# Minibinder variants against an MSMEG_4193 family phosphomutase

Target, an MSMEG_4193 family phosphomutase from Actinomycetota: MTTVILIRHAHSIANEKGLLAGRSQGITLSKSGTRQAVELKKRLGNLKFGQIRISPLERCFATIEPWLIATAVSEDAVIVDQGFTEVDYGDWTGKKLMVLSLKKEWRIVQKTPSQMIFPNGEGLLEVQARAKKSLLESIKKAGNGLVLVVSHGDVIKSLIATALDLDLDKFQKIVIDPASISVLDYSKGNFRLLHLNDSTSNFEHLAKSKRSSKTQVGGGAGRK

Starting minibinder, 84 residues: ESYIIKIMKKFLIEYAKFITSEFRKRRPDEGDSIEASISISSSDDSVDLVLRLRLPSGEIHRYRLSLEELDDDDSIFRFTVEQD

The predicted pose of the binder on its target:
């Protein structure tokens, strides 16, 4: 069984300004985002990851860097992974979300995201496919260990939709906030969702927990 | 070389590949003919990367990427991207 920790990058200056950052350069963490990154150090604690996959964008590195320094993990476990990079929003990049919400194409992103192809950018099905490929590769390399993924909101939503066999056209039902932690496990081709959009909890004990991979009635007894 | 400098190098190399890919997309007729080269240097607390994109015409576009650790207390860093 592999445990996967998904982290959306911490609050950025683009989040603060209500902009769709996309793949824009120079997007740093806000002051609150910097505090979130420092707090992630405590929330992750001394967890040992077999695989650490970081989106190539600077706000993702900034989010995890305080923890990386504190834990001195093996550099061989740390991979900057293009499969987890942000959606290429194309012509929408850098625009105000309020302005974009007035476009006719906004309805496609909200109701039928599987049909969305951003002008001069990516399609959301393509984003889901590349992120899934990188996640499965990371799980394979980690074996029975832990996987850490630091990525972006829509990328993480698409991975959670994949894990739950949820139609991509329903993925807007999933909320992923800056610096939030979501946790999956994976065994024999099956994902389960353990935590979703958690902004406060400490997860240090995930390495020591033992869970049954079998489904339960009434949610089961839980872990100790 | 410290482990954080090695991680910073990995990050800047992948970011340079990201810039190269974006640059090629905007020039579809020239795409694979654009030559990318990098040079990397580091100190105890920083990494610098220069990316050079050479067009078939001989025109060169240069990007300077820098990651710099500013303070040991909170592991604060500065990332800069400049195009010449």
């Amino acid at each position: 069984m592999t445990t996967v920790i998904l982290i959306r990058h911490a609050h950025s200056i683009a989040n603060e300004k209500g902009l769709l950052a996309g793949r824009s350069q120079g997007i740093t963490l806000s002051k609150s985002g910097t505090r979130q990154a420092v707090e992630l150090k405590k929330r992750l604690g001394n967890l040992k990851f077999g695989q650490i996959r970081i989106s190539p964008l600077e706000r993702c590195f900034a989010t995890i860097e305080p923890w990386l320094i504190a834990t001195a993990v093996s550099e061989d476990a740390v991979i900057v992974d293009q499969g987890f990079t942000e959606v290429d929003y194309g012509d929408w990049t850098g625009k105000k979300l309020m302005v974009l919400s007035l476009k006719k194409e906004w309805r496609i992103v909200q109701k039928t995201p599987s049909q969305m192809i951003f002008p001069n950018g990516e399609g959301l099905l393509e984003v889901q496919a590349r992120a899934k490929k990188s996640l499965l590769e990371s799980i394979k390399k980690a074996g029975n260990g832990l996987v850490l993924v630091v990525s972006h909101g829509d990328v993480i939503k698409s991975l959670i939709a994949t894990a739950l066999d949820l139609d991509l056209d329903k993925f807007q039902k999933i909320v992923i906030d800056p610096a939030s932690i979501s946790v999956l496990d994976y065994s024999k081709g099956n994902f389960r969702l353990l935590h979703l959009n958690d902004s406060t909890s400490n997860f240090e004990h995930l390495a020591k927990s033992k869970r049954s991979s079998k489904t339960q009635v009434g949610g089961g007894a839980g872990r100790k | 070389e410290s482990y954080i400098i090695k991680i910073m190098k990995k990050f800047l190399i992948e970011y340079a590949k990201f810039i190269t890919s974006e640059f090629r997309k905007r020039r579809p007729d020239e795409g694979d003919s654009i030559e990318a080269s990098i040079s990397i240097s580091s100190s105890d607390d920083s990494v610098d990367l220069v990316l050079r994109l050479r067009l078939p015409s001989g025109e060169i576009h240069r990007y300077r990427l820098s990651l710099e650790e500013l303070d040991d207390d909170d592991s604060i860093f500065r990332f800069t991207v400049e195009q010449d």

The site centred on a hydrophobic patch formed by target P56, L57, F61, L68 and I69, with the charged target residues R23, E58, E65, E75 and D88 nearby. Helix 1 of the binder ran across it, from Y3 beside target L68 to E22 beside target R23. Binder strands 3 and 4 supplied further contacts, including L67 and F77 against target F61.

All structures and shifts in binding described here were computed, and none was measured. Each candidate was built from the best design so far, called the template, and compared with it.

## 1. S75G

Changing binder S75 to glycine, in strand 4, left the ranking about the same. The serine had only grazed target E65, P66 and I69, and glycine did likewise, suggesting that the hydroxyl contributed little. Elsewhere, binder I76 reached target T34, and binder K6 lost its salt bridge to target E75. The starting design remained the template.

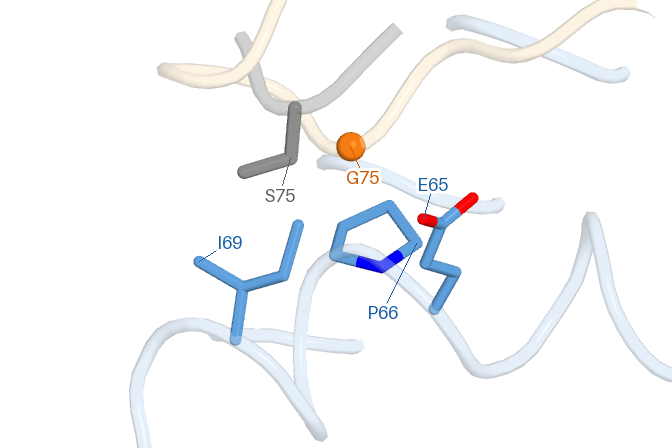
S75G beside target E65, P66 and I69, with the old side chain in gray, the new one in orange and target residues in blue. Each close-up shows one of several predicted models, with close polar atoms joined by dashes; a bond that most other predictions lack is treated as absent in the text.

## 2. K6D

With K6D, in helix 1, predicted affinity decreased. Lysine had rested against target E75 and formed a salt bridge with it. Aspartate kept the contact but lost the bridge, and placing one carboxylate beside another probably added repulsion. A new contact between binder I76 and target T34 did not compensate, and the change was dropped.

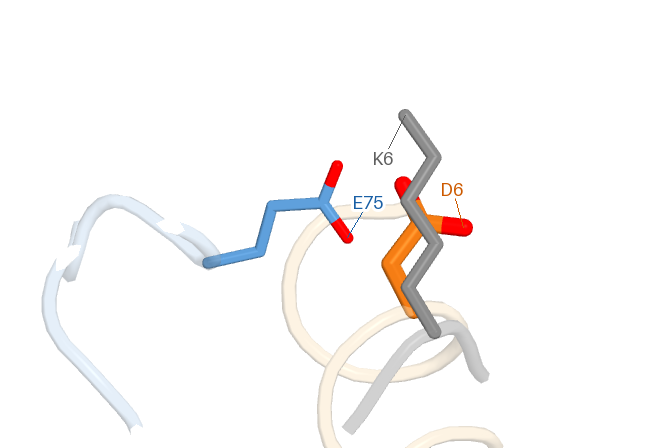
K6D next to target E75.

## 3. I7T

The candidate carrying I7T in helix 1 ranked worse and was set aside. Isoleucine had lain against target F61, E75 and V78. The variant could not be placed reliably on the target, so its contacts were unknown. Threonine is smaller and more polar, which plausibly suited this largely hydrophobic spot less well.

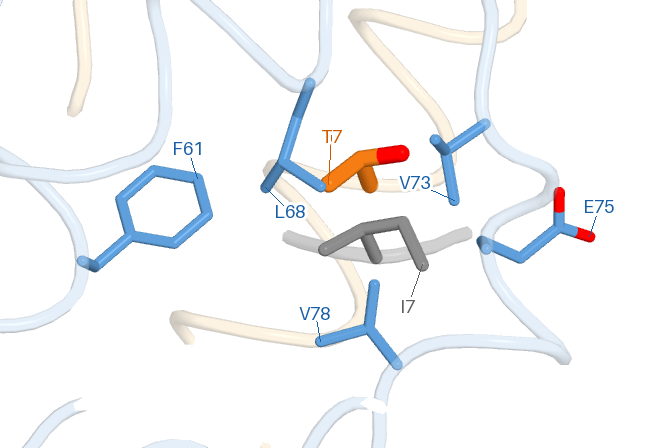
I7T among target F61, L68, V73, E75 and V78.

## 4. K17Q

K17Q, further along helix 1, made no appreciable difference to predicted binding. Lysine had just brushed target Q82, and glutamine made no lasting contact. Binder Y15 and F18 gained packing on target P56, and binder Y3 a hydrogen bond to the backbone of target V73. Binder K6 lost its bridge to target E75, and binder E14 its hydrogen bonding to target Q82. These shifts may have offset one another, and the template stayed as it was.

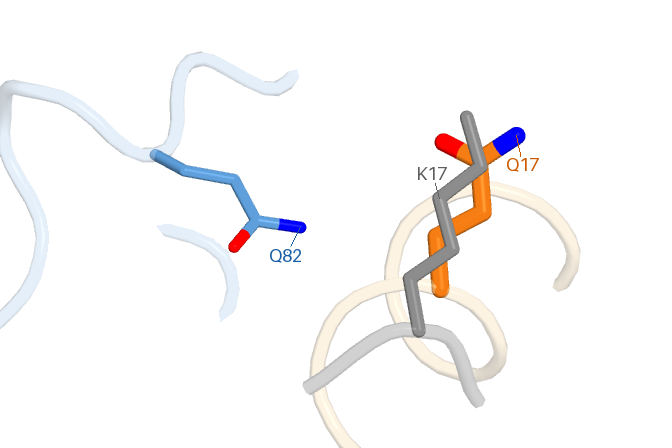
K17Q near target Q82.

## 5. I19N

I19N, also in helix 1, was predicted to bind worse and was not kept. Isoleucine had made no persistent contact with the target, and the variant's placement was uncertain, so contacts did not explain the result. One possibility is that I19 supported the binder's own fold, a role poorly suited to polar asparagine.

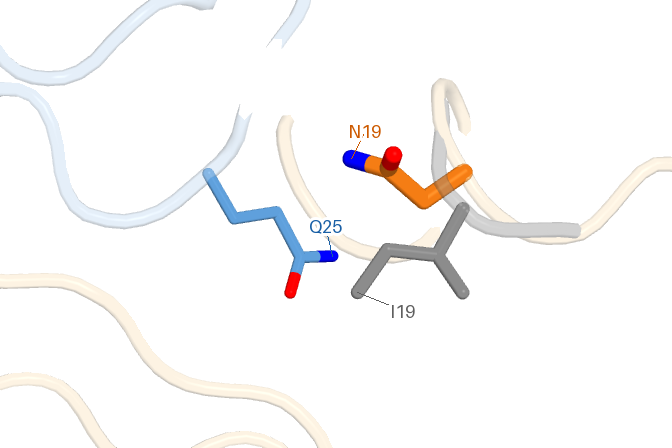
I19N with target Q25.

## 6. Y15T

Replacing Y15 of helix 1 with threonine sharply decreased predicted affinity. The tyrosine had leaned on target L57, whereas the variant yielded no dependable bound arrangement. A short, branched side chain probably could not reach the surface covered by the ring, and threonine is also less comfortable in a helix. The template kept Y15.

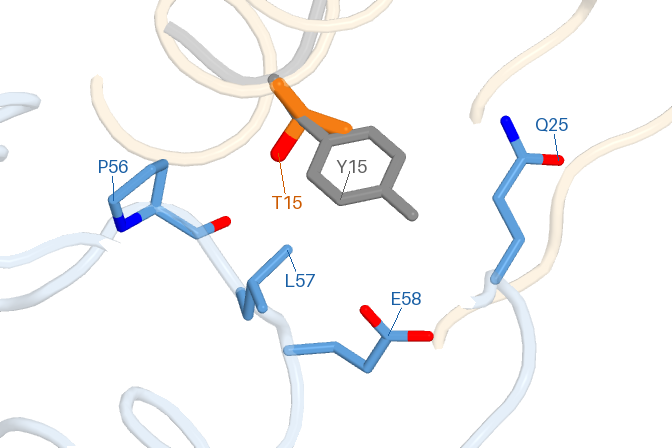
Y15T laid onto the earlier design's pose, with target Q25, P56, L57 and E58.

## 7. K6R

The helix 1 change K6R ranked better, and this candidate became the template. Like lysine, arginine lay against target E75 and formed a salt bridge with it. Binder Y3 gained a hydrogen bond to the backbone of target V73, and binder Y15 and F18 met target P56. Binder F11 left target V80, and binder E14 lost its hydrogen bonding to target Q82.

Most of those shifts had also accompanied K17Q, without benefit, but here the bridge survived. Arginine's broad guanidinium group may have engaged target E75 more effectively than lysine did. Together with K6D, this suggested a preference for positive charge.

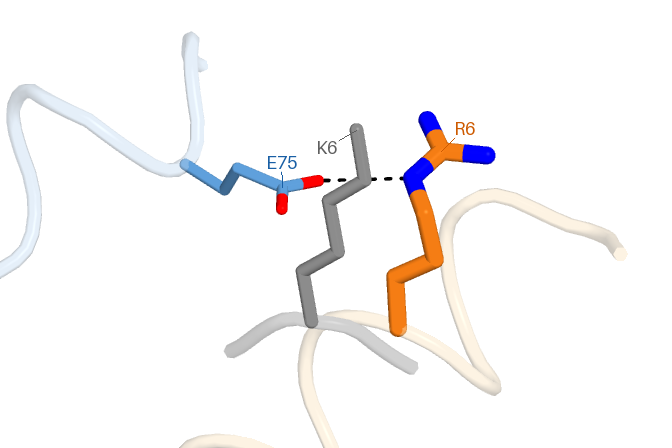
K6R next to target E75.

## 8. F11D

F11D, in helix 1, was predicted to destabilize the complex severely and was discarded. The phenylalanine had sat against target P56, E58 and F61, and no trustworthy placement emerged for the variant. Aspartate removed a large nonpolar surface and would have brought a negative charge close to target E58, either of which could have been costly.

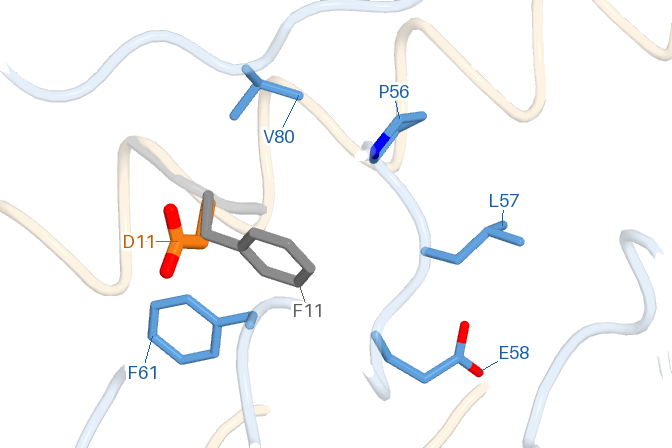
F11D laid onto the earlier design's pose, with target P56, L57, E58, F61 and V80.

## 9. I7L

Predicted affinity increased with I7L in helix 1, and the change was carried forward. In the template, isoleucine had contacted target F61 and E75, while leucine contacted target F61 and L68. Binder K10 settled against target E75, although binder I4 lost target I69 and binder F11 lost target P56. Considered alongside I7T, the result suggested that this position needed hydrophobic bulk, with leucine's shape and helix preference giving the better fit.

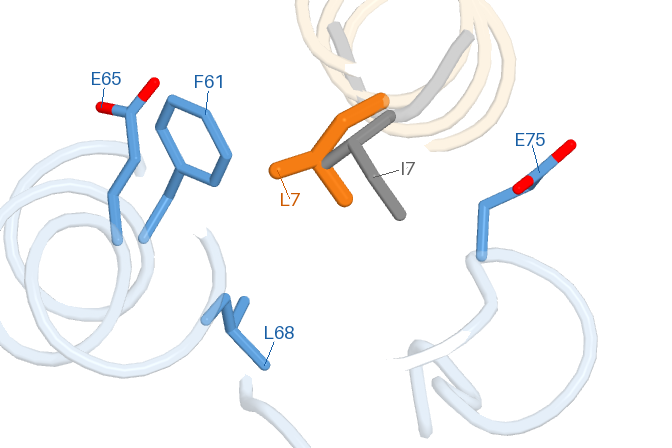
I7L among target F61, E65, L68 and E75.

## 10. E14R

Reversing a helix 1 charge with E14R made the candidate much less likely to bind, by the model. Glutamate had rested on target V80, and the arginine variant could not be positioned with any certainty. That contact alone did not account for so large a loss, though arginine's size or charge may have been hard to accommodate. E14 was retained.

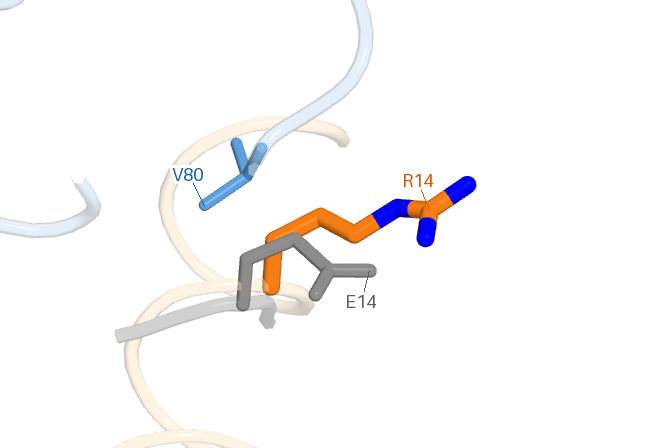
E14R beside target V80.

## 11. F11A

The F11A candidate ranked far worse and was not taken further. In this template the helix 1 phenylalanine lay against target F61, while the alanine variant had no well-defined binding position. Since alanine introduced no charge, loss of the aromatic ring was the simplest explanation covering both F11A and F11D.

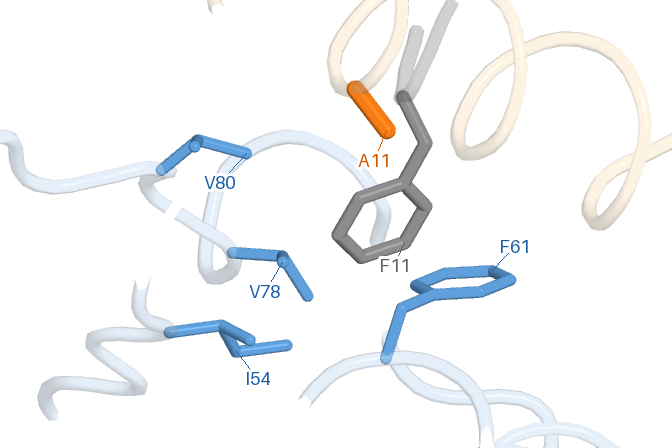
F11A with target I54, F61, V78 and V80.

## 12. F18G

Removing the helix 1 side chain at position 18, through F18G, greatly decreased predicted affinity. Phenylalanine had covered target R23, P56 and L57, whereas glycine only skimmed target Q82. Binder L7 gained target V78, and binder K10 lost its packing against target E75. Uncovering the nonpolar patch was the likely cost, perhaps compounded by glycine loosening the helix. The template was unchanged.

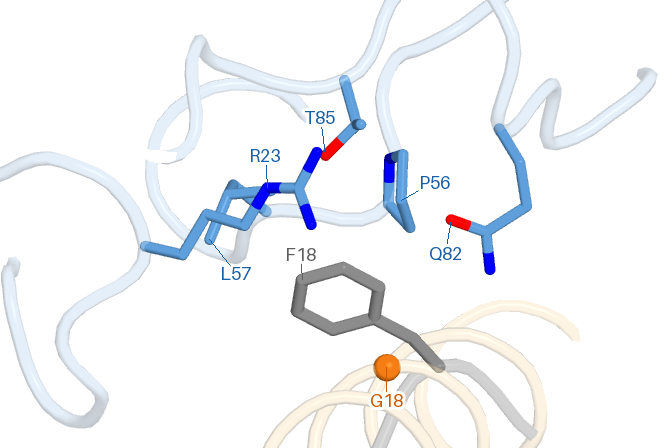
F18G with target R23, P56, L57, Q82 and T85.

## 13. E22Y

E22Y, late in helix 1, was predicted to bind far worse and was dropped. Glutamate had lain along target R23 and formed a salt bridge with it, despite the like charge of target D88 nearby. The model could not settle on a placement for the variant. Pairing with target R23 apparently mattered more than any relief from repulsion, although tyrosine's bulk may also have interfered.

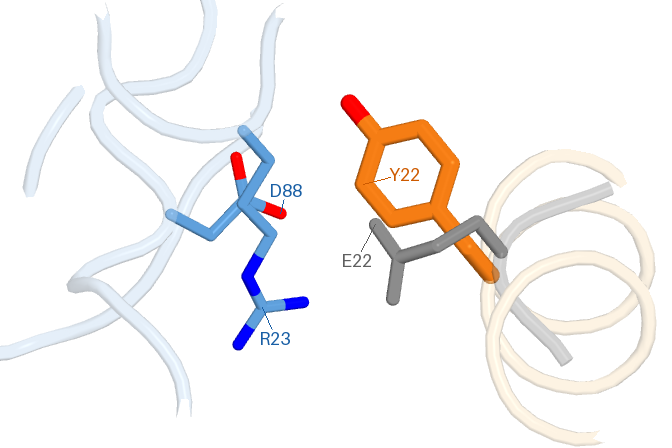
E22Y near target R23 and D88.

## 14. D74L

D74L, in the binder loop before strand 4, ranked worse and was not adopted. Aspartate had made glancing contact with target T34 and V38, and leucine merely grazed V38. Target I69 gained binder I4 as a partner but lost binder Y3. These small differences gave no clear explanation, though aspartate may simply have suited the loop better.

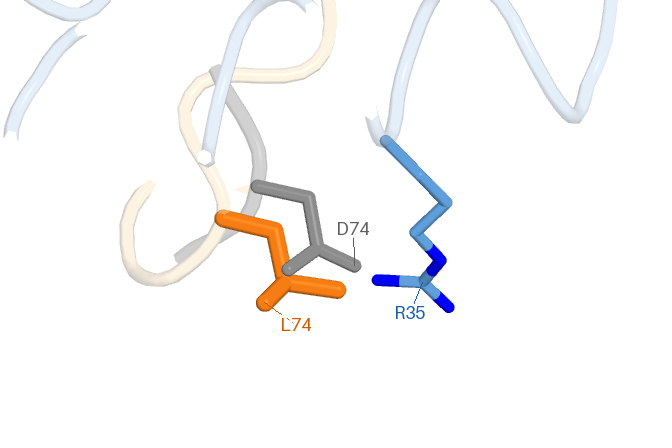
D74L with target R35.

## 15. F18E

A large fall in predicted affinity followed F18E in helix 1, so F18 stayed. The ring had contacted target R23, P56 and L57, and the variant's bound position was unresolved. Glutamate could in principle pair with target R23, but this result and F18G both pointed to a need for broad nonpolar packing.

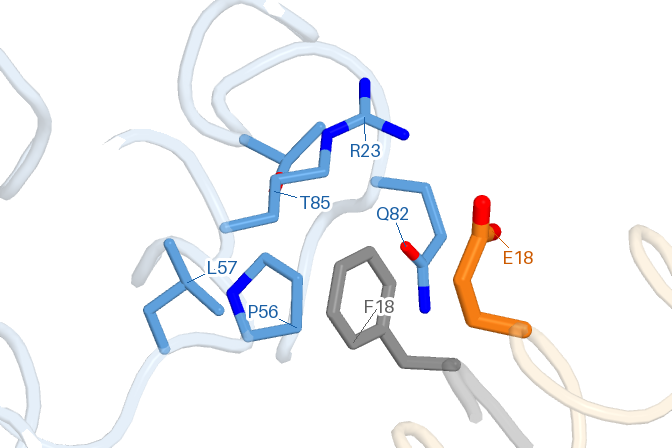
F18E with target R23, P56, L57, Q82 and T85.

## 16. F77S

F77S, in strand 4, was predicted to stabilize the complex greatly and became part of the template. Phenylalanine had pressed against target E65 and I69. Serine instead hydrogen-bonded to target E65, through its backbone as well as its side chain. Binder I4 regained target I69, binder F11 regained target P56, and binder D74 met target T34, while binder K10 lost packing on target V78.

A small polar residue probably suited the target carboxylate better than a ring did, and may have let the rest of the binder seat more closely.

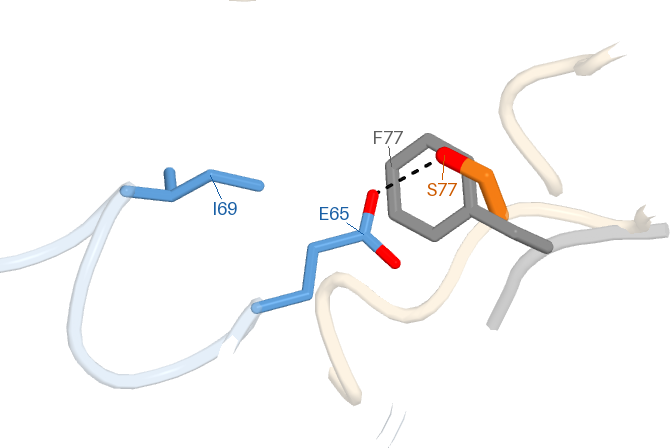
F77S beside target E65 and I69.

## 17. I4P, D72P and S75G

This candidate combined I4P in helix 1, D72P in a loop and S75G in strand 4. It ranked better, and all three changes were carried forward.

Binder P4 kept isoleucine's contact with target I69. Binder P72 lightly touched the same residue, where aspartate had had no stable partner. Binder S75 had rested on target P66 and I69, while G75 only brushed them and target E65.

Elsewhere, binder R26 formed a salt bridge with target D88, and binder Y3 and L7 reached target S74 and E75, respectively. Binder F11, D74 and I76 lost their respective contacts with target L57, T34 and P66. The prolines may have stiffened the helix start and the loop, but no single change could be credited. S75G alone had been neutral, though on an earlier template.

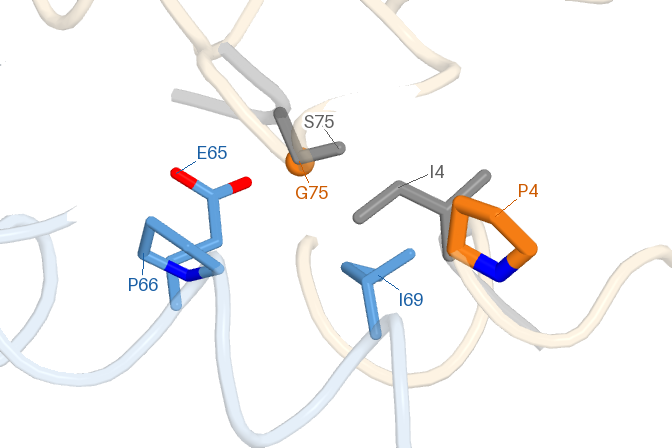
S75G and I4P with target E65, P66 and I69.

## 18. D74E

Predicted binding was essentially unchanged by the loop change D74E, and the template kept D74. By this stage the aspartate lay against target V38 and formed a salt bridge with target K41. Glutamate did the same, suggesting that either acidic side chain could serve.

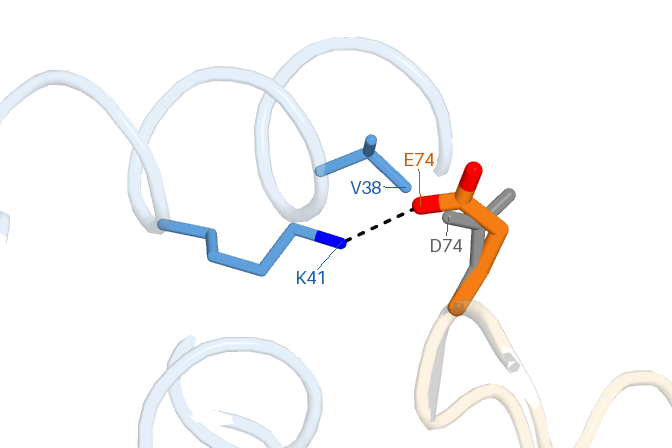
D74E beside target V38 and K41.

## The final design

Candidate 17 was the best overall. It carried I4P, K6R, I7L, D72P, S75G and F77S, ranked far better than the start, and had a confidently predicted interface.

Final sequence: ESYPIRLMKKFLIEYAKFITSEFRKRRPDEGDSIEASISISSSDDSVDLVLRLRLPSGEIHRYRLSLEELDPDDGISRFTVEQD

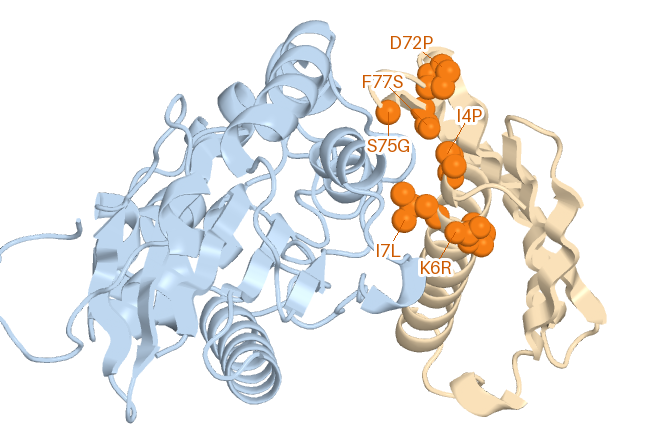
The final complex, with the target in pale blue, the binder in pale orange and the side chains that differ from the start as orange spheres.

## What this target wants from a binder

The predictions favored a helix presenting large hydrophobic side chains to the patch around target P56, L57, F61 and L68. That meant leucine at binder position 7 and aromatic rings at 11, 15 and 18, with binder Y15 also hydrogen-bonding to target E58 in the final model. Around this core they favored complementary charges, with binder R6 facing target E75 and binder E22 facing target R23. Either acidic residue served at binder position 74, near target K41. On strand 4, a small hydrogen-bonding serine at 77 was strongly preferred to phenylalanine opposite target E65.

The predictions disfavored small or acidic replacements for binder F11 and F18, threonine at 7 or 15, charge reversal at 6 or 14, tyrosine at 22 and leucine at 74. They also disfavored asparagine in place of binder I19, even though that isoleucine had no steady hold on the target.